Substitutions in a minibinder against a bacterial 4'-phosphopantetheinyl transferase

We start with a 65-residue minibinder whose two helices and connecting loop all lie against the target, a bacterial protein of the 4'-phosphopantetheinyl transferase superfamily. The structures and binding effects here are all predictions, and none is an experimental finding.

Here is the target: MSNSLPSGLMWSLPQEHVDLGENEVHLWSTQMDDAGLCVECCRNLLSSEERERALRFRFETDRRRYIVAHGALRSILASYMNANPADLQFSIGSNGKPKLALGPAAEKFEFNLSHSHAVSLLAVIHGREIGVDVEHVREDFPFEEVAERFFTPKEVIALRALSSRLQREAFYKCWTSKEAFLKAKGTGLSGELDEVEIVLTDEGVQIKGTVPNWCLIQFDPCDGYVGAVVVEGHACEIKCYRWEGLNTQGSHRHS

And here is the starting design: MKELTSEQLKAIIEFAYEKIIQFNEKLADYATGSLWPDYSPEQLQERIEKFEKQYREVRREYLKR

In silico complex, binder last:
């Protein structure tokens, strides 16, 4: 089946051995509620602290999603490093963002995680700041009022200039782009969305300039969701993978 | 501004509440060293405050109805 995703991205199972190229972003999607996933297998990848954290969720749905998302995170990152997933260590980097604490190879990987409803996205890149955001689209949501509160006046004007049929999608594209940029930047911004301005055009959206340049890519990870990734510097190739759990040998399932 | 219905006000309240819970959980995960690599702690705190303000303002309007 060769159906492409909306926005031109194609999501596939990874090859058995996935290498991260120097100018590549790898986006990994996980359907956290997929009944075919082995939740116990994911739990076995977690640290003791993460397993204890999972027990503190009040609702089983939230607990499952935590276990699956963190199991996927560890499985994916470990595969780039040829490491044991349970041995990965994390710390807070100089920009306030979480990072791998393991050795020189771990210092070369930047990553960022986002989840909304049943979908998790992990973005991975070499040596460049990266942020990702995903949002579940709600049809009953009064996006105009939220935009007026959180977006810049220019963004609100641009949003209202679109036909009404396009406004909801444009709202989520703007929201996820602003969130992805804030996450990519880390410290140095107050975390308010109106401090990041997105220029809406017929050709797409752009982050209104500061130096260094930032590359913004918008996409639909699956039906009912909108996503964005922001990368420091030059445009890069995007490769999109579905994480569908582990095979019988404990590696992520592959094509 | 458009006049919002009670159902629209409720939707905004629910959105803000969901974000507040989500961000507080992520902030707590940073403090315990658990993995949910998302926003920085500074960003989480600022966003919690912004959504708490929205929650209170919209809830006040909702309760008048």

The binder's first helix sets Phe15 against the target's Phe141 and Trp175, with salt bridges nearby. Its loop brings Trp36 up to the target's His70 and Leu113, and its second helix runs past the target's Glu179, Phe150 and Arg149. We build each design from the best design so far and compare it with that one.

1. We begin in the first helix with E18Y. The binder's Glu18 forms a salt bridge with the target's Arg138. The predicted effect is negative. The variant cannot be placed reliably on the target, so its contacts are unknown, but a neutral tyrosine presumably cannot replace the charge pair.

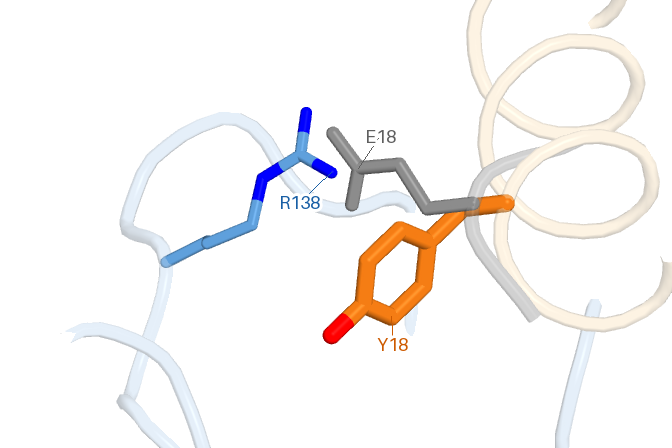
E18Y beside the target's Arg138, with the old side chain in gray, the new one in orange and the target in blue. The close-ups each come from a single predicted structure, whose polar contacts are dashed; the text follows the consensus of the predictions, so the two can differ.

2. F15Y adds a hydroxyl to the first-helix ring that rests against the target's Phe141 and Trp175. This is computed to be unfavorable, and no dependable structure emerges. One possibility is that this greasy patch accommodates a polar group poorly.

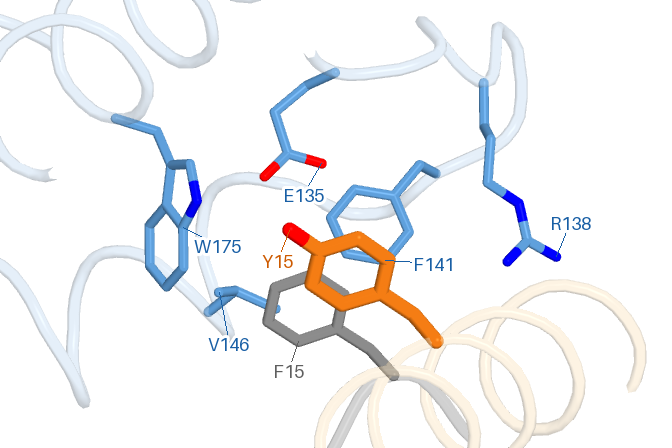
F15Y among the target's Glu135, Arg138, Phe141, Val146 and Trp175.

3. With E18L we return to the binder's Glu18, the partner of the target's Arg138. The predicted effect is negative, with the binder's placement uncertain. An aromatic and an aliphatic replacement both fall short, which suggests that the charge is what matters here.

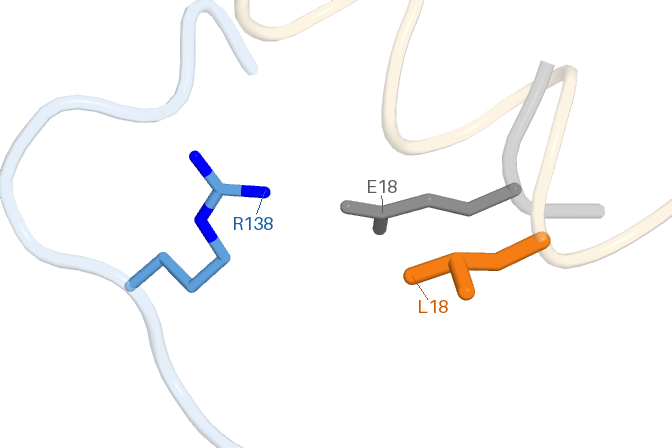
E18L next to the target's Arg138.

4. Now to the loop, and D38G. The binder's Asp38 makes a salt bridge with the target's Lys183, and its backbone hydrogen-bonds to the target's Asn112. The substitution is computed to be unfavorable. We have no trustworthy geometry, but glycine removes the charge and may also loosen the loop.

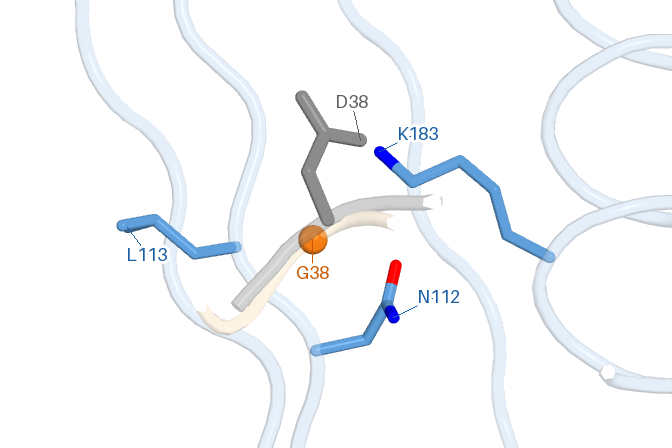
D38G with the target's Asn112, Leu113 and Lys183.

5. E25S shortens a first-helix glutamate that only grazes the target's Arg53 and Phe57. The predicted effect is about neutral, so we keep the starting design. Serine does gain a hydrogen bond to that arginine, but a bond at the rim, probably in competition with water, may be worth little.

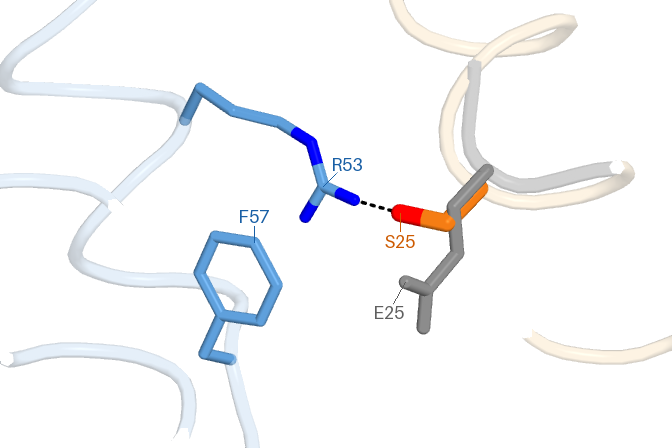
E25S near the target's Arg53 and Phe57.

6. E25D keeps the charge on a shorter side chain, where the binder's Glu25 skims the target's Arg53 and Phe57. Predicted binding is essentially unchanged, and glutamate stays. The aspartate's contacts are uncertain, but both results suggest that this position contributes little.

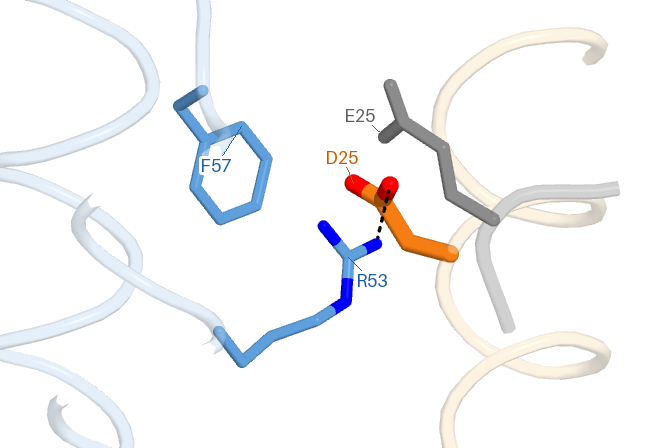
E25D near the target's Arg53 and Phe57.

7. In the second helix, E57Q turns an acid into an amide where the binder forms a salt bridge with the target's Arg149. Here the predicted effect is negative. The complex is not modelled with confidence, but since glutamine is about the same size, the lost charge is the likely cause.

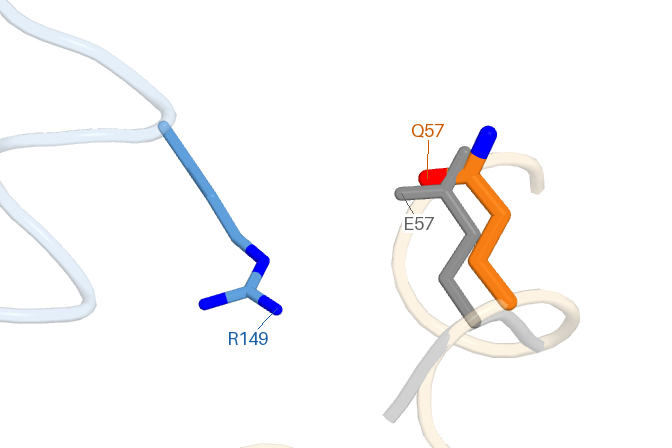
E57Q beside the target's Arg149.

8. L35Q changes a loop leucine that leans on the target's Phe90 and hydrogen-bonds through its backbone to the target's His70. The design is computed to be unfavorable and has no reliable placement. A polar amide is plausibly a poorer neighbor for the aromatic ring.

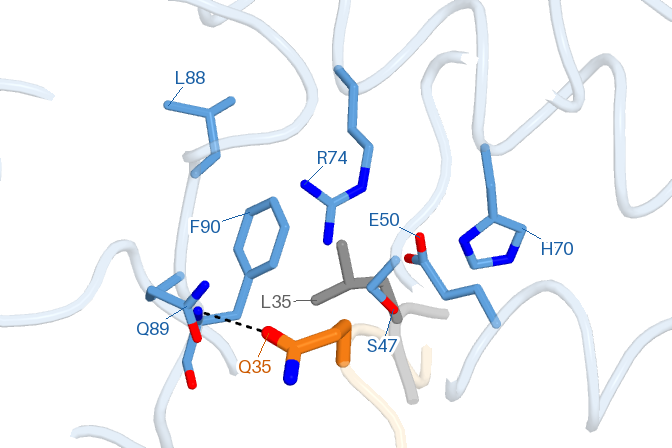
L35Q with surrounding target residues, including His70, Arg74 and Phe90.

9. Next comes R47N, in the second helix. The binder's Arg47 pairs with the target's Glu179 and hydrogen-bonds to the backbone of the target's Gly191. The predicted effect is negative. Without a firm structure, we can only suppose that asparagine is too short to serve these partners.

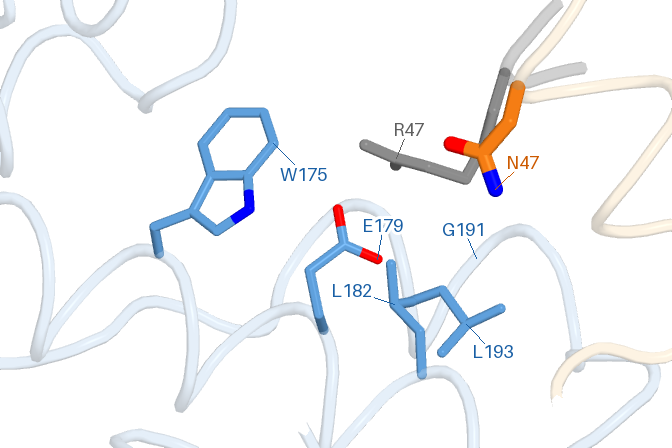
R47N among the target's Trp175, Glu179, Leu182, Gly191 and Leu193.

10. P37T replaces a loop proline nestled against the target's Leu73, Pro98, Phe111 and Leu113, with a backbone hydrogen bond to the last of these. It is computed to be unfavorable, and where the threonine sits is unclear. Proline restricts the backbone, so it may help the loop hold its shape.

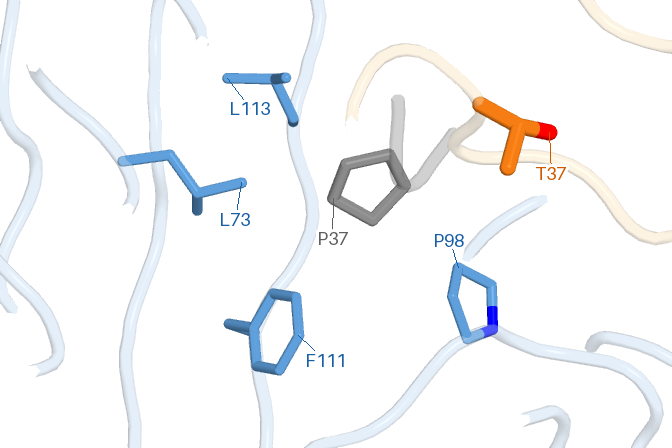
P37T laid onto the earlier design's pose, with the target's Leu73, Pro98, Phe111 and Leu113.

11. F51I puts a branched side chain in the second helix, where the binder's Phe51 meets the target's Phe150 and Trp175. The predicted effect is negative. The new contacts cannot be read reliably, but hydrophobicity alone seems insufficient, perhaps because these aromatic partners need a broad ring.

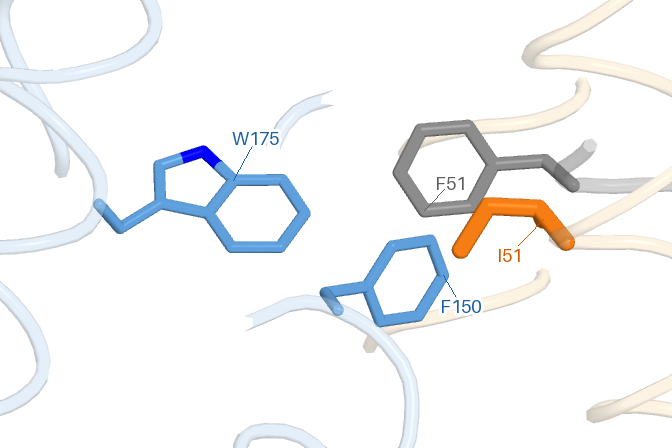
F51I against the target's Phe150 and Trp175.

12. R47H revisits the binder's arginine that reaches the target's Glu179 and Gly191. The predicted effect is positive, and this becomes the best design so far. His47 lies against Glu179 and hydrogen-bonds to it. Elsewhere, the binder's Glu42 gains contact with the target's Thr187, while the binder's Lys50 loses its salt bridge to the target's Glu192. Histidine may fit more compactly than arginine while offering a reach and a flat surface that asparagine lacks.

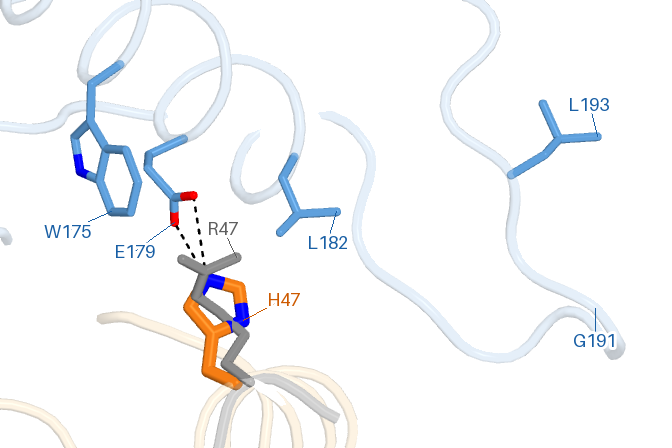
R47H among the target's Trp175, Glu179, Leu182, Gly191 and Leu193.

13. With His47 in place, Q54M changes a second-helix glutamine that lies along the target's Arg149. This is computed to be strongly favorable, and we carry both substitutions forward. Met54 keeps that contact and adds the target's Phe150, so its flexible, nonpolar chain probably extends the hydrophobic patch around the binder's Phe51. The binder also shifts: its Leu4, Phe15 and Tyr30 gain contacts with the target's Pro142, Arg138 and Gly96, respectively, while its Phe15 leaves the target's Val146 and its Lys26 leaves the target's His115. Some of the gain may come from this resettling.

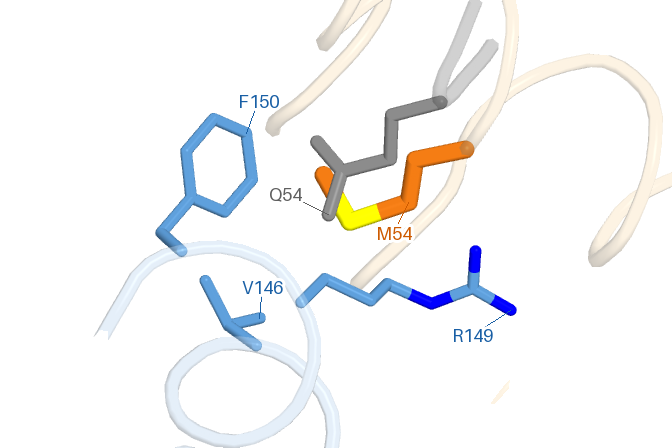
Q54M with the target's Val146, Arg149 and Phe150.

14. Back in the loop, we have D38N. In the best design so far, Asp38 touches the target's Lys183 and hydrogen-bonds to the target's Asn112 and, backbone to backbone, Gly96. The predicted effect is strongly negative. Yet asparagine keeps all of these, and the binder's Pro37 even gains contact with Gly96, so the contacts do not explain the result. Both glycine and asparagine remove a negative charge near Lys183, which may matter even without a direct salt bridge.

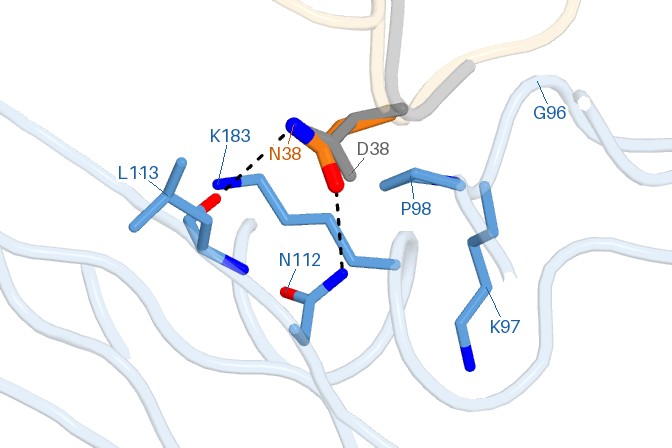
D38N with nearby target residues, including Gly96, Asn112 and Lys183.

15. P37S changes the loop proline, which by now only brushes the target's Ile92 and Gly96. The substitution is computed to be unfavorable. Serine makes just a glancing contact with the target's Pro98, and its neighbors rearrange. The binder's Trp36 loses the target's Phe90 and Pro98, and its Tyr30 loses Gly96, although its Leu35 and Asp38 gain interactions. As with threonine, the likely cost is a change in loop shape.

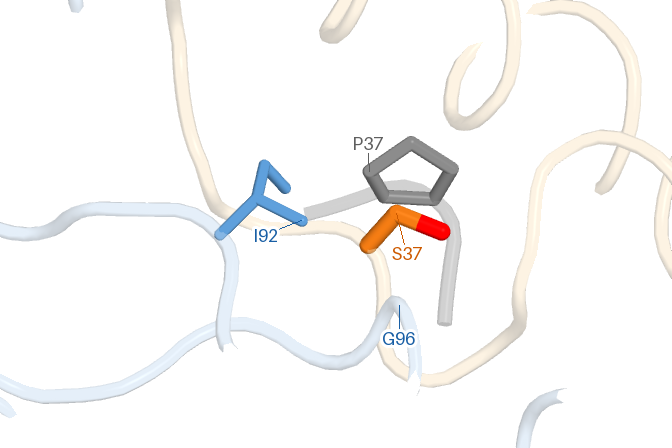
P37S near the target's Ile92 and Gly96.

16. Y39L replaces a loop tyrosine that hydrogen-bonds to the target's Glu179 and rests on the target's Leu182 and Lys183. We see a large negative predicted effect. Leucine keeps the packing but loses the hydrogen bond, and the binder's Tyr30 parts from the target's Gly96. New polar contacts from the binder's Trp36 and Asp38 do not compensate. The hydroxyl's bond is probably important, though we have removed the ring along with it.

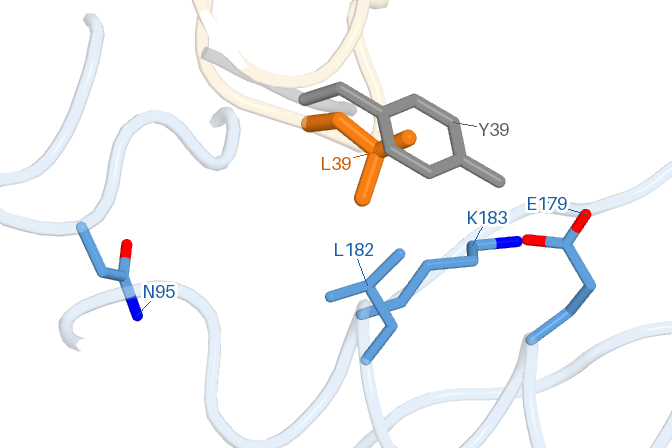
Y39L with the target's Asn95, Glu179, Leu182 and Lys183.

17. F51T puts a small polar residue where the binder's Phe51 contacts the target's Phe150 and Trp175. This is computed to be unfavorable. Threonine scarcely reaches Phe150 and no longer meets Trp175, and the binder's Glu46 loses contact with the target's Gly191. Taken with isoleucine, this points to a need for a large aromatic side chain.

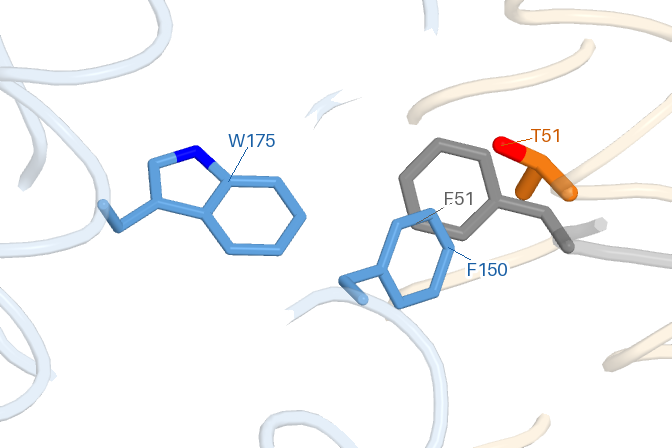
F51T beside the target's Phe150 and Trp175.

The best design overall is therefore design 13, carrying R47H and Q54M. Relative to the start, the pair is computed to be strongly favorable, and the interface is modelled with confidence.

Here is its sequence: MKELTSEQLKAIIEFAYEKIIQFNEKLADYATGSLWPDYSPEQLQEHIEKFEKMYREVRREYLKR

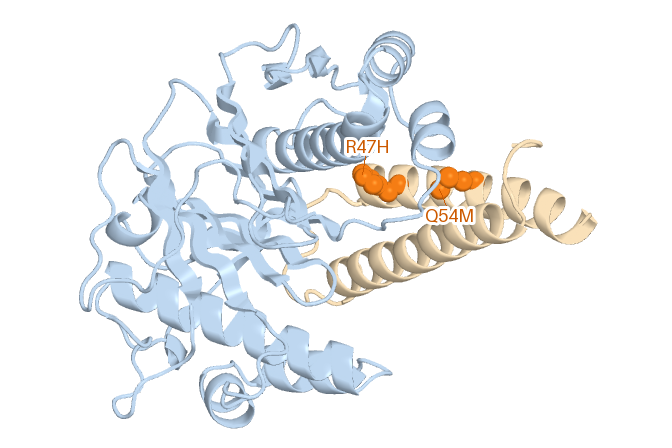
The final complex, with the target in pale blue, the binder in pale orange and the substituted side chains, His47 and Met54, as orange spheres.

So what does this target want from a binder? The predictions favor nonpolar cover for its Phe141, Phe150 and Trp175, supplied by phenylalanines at binder positions 15 and 51 and methionine at 54. At the target's Glu179, they favor hydrogen bonds from the binder's Tyr39 and His47. They also favor acids at binder positions 18, 38 and 57, facing the target's Arg138, Lys183 and Arg149, and a loop that keeps Leu35 and Pro37 on either side of Trp36.

Binder position 25 tolerates both replacements tried. Elsewhere on the binder, the predictions argue against neutralizing those three acids, adding a hydroxyl at 15, putting asparagine at 47, or trading the rings at 39 and 51 for smaller side chains. They also favor leaving the loop proline alone, even when it makes little contact of its own.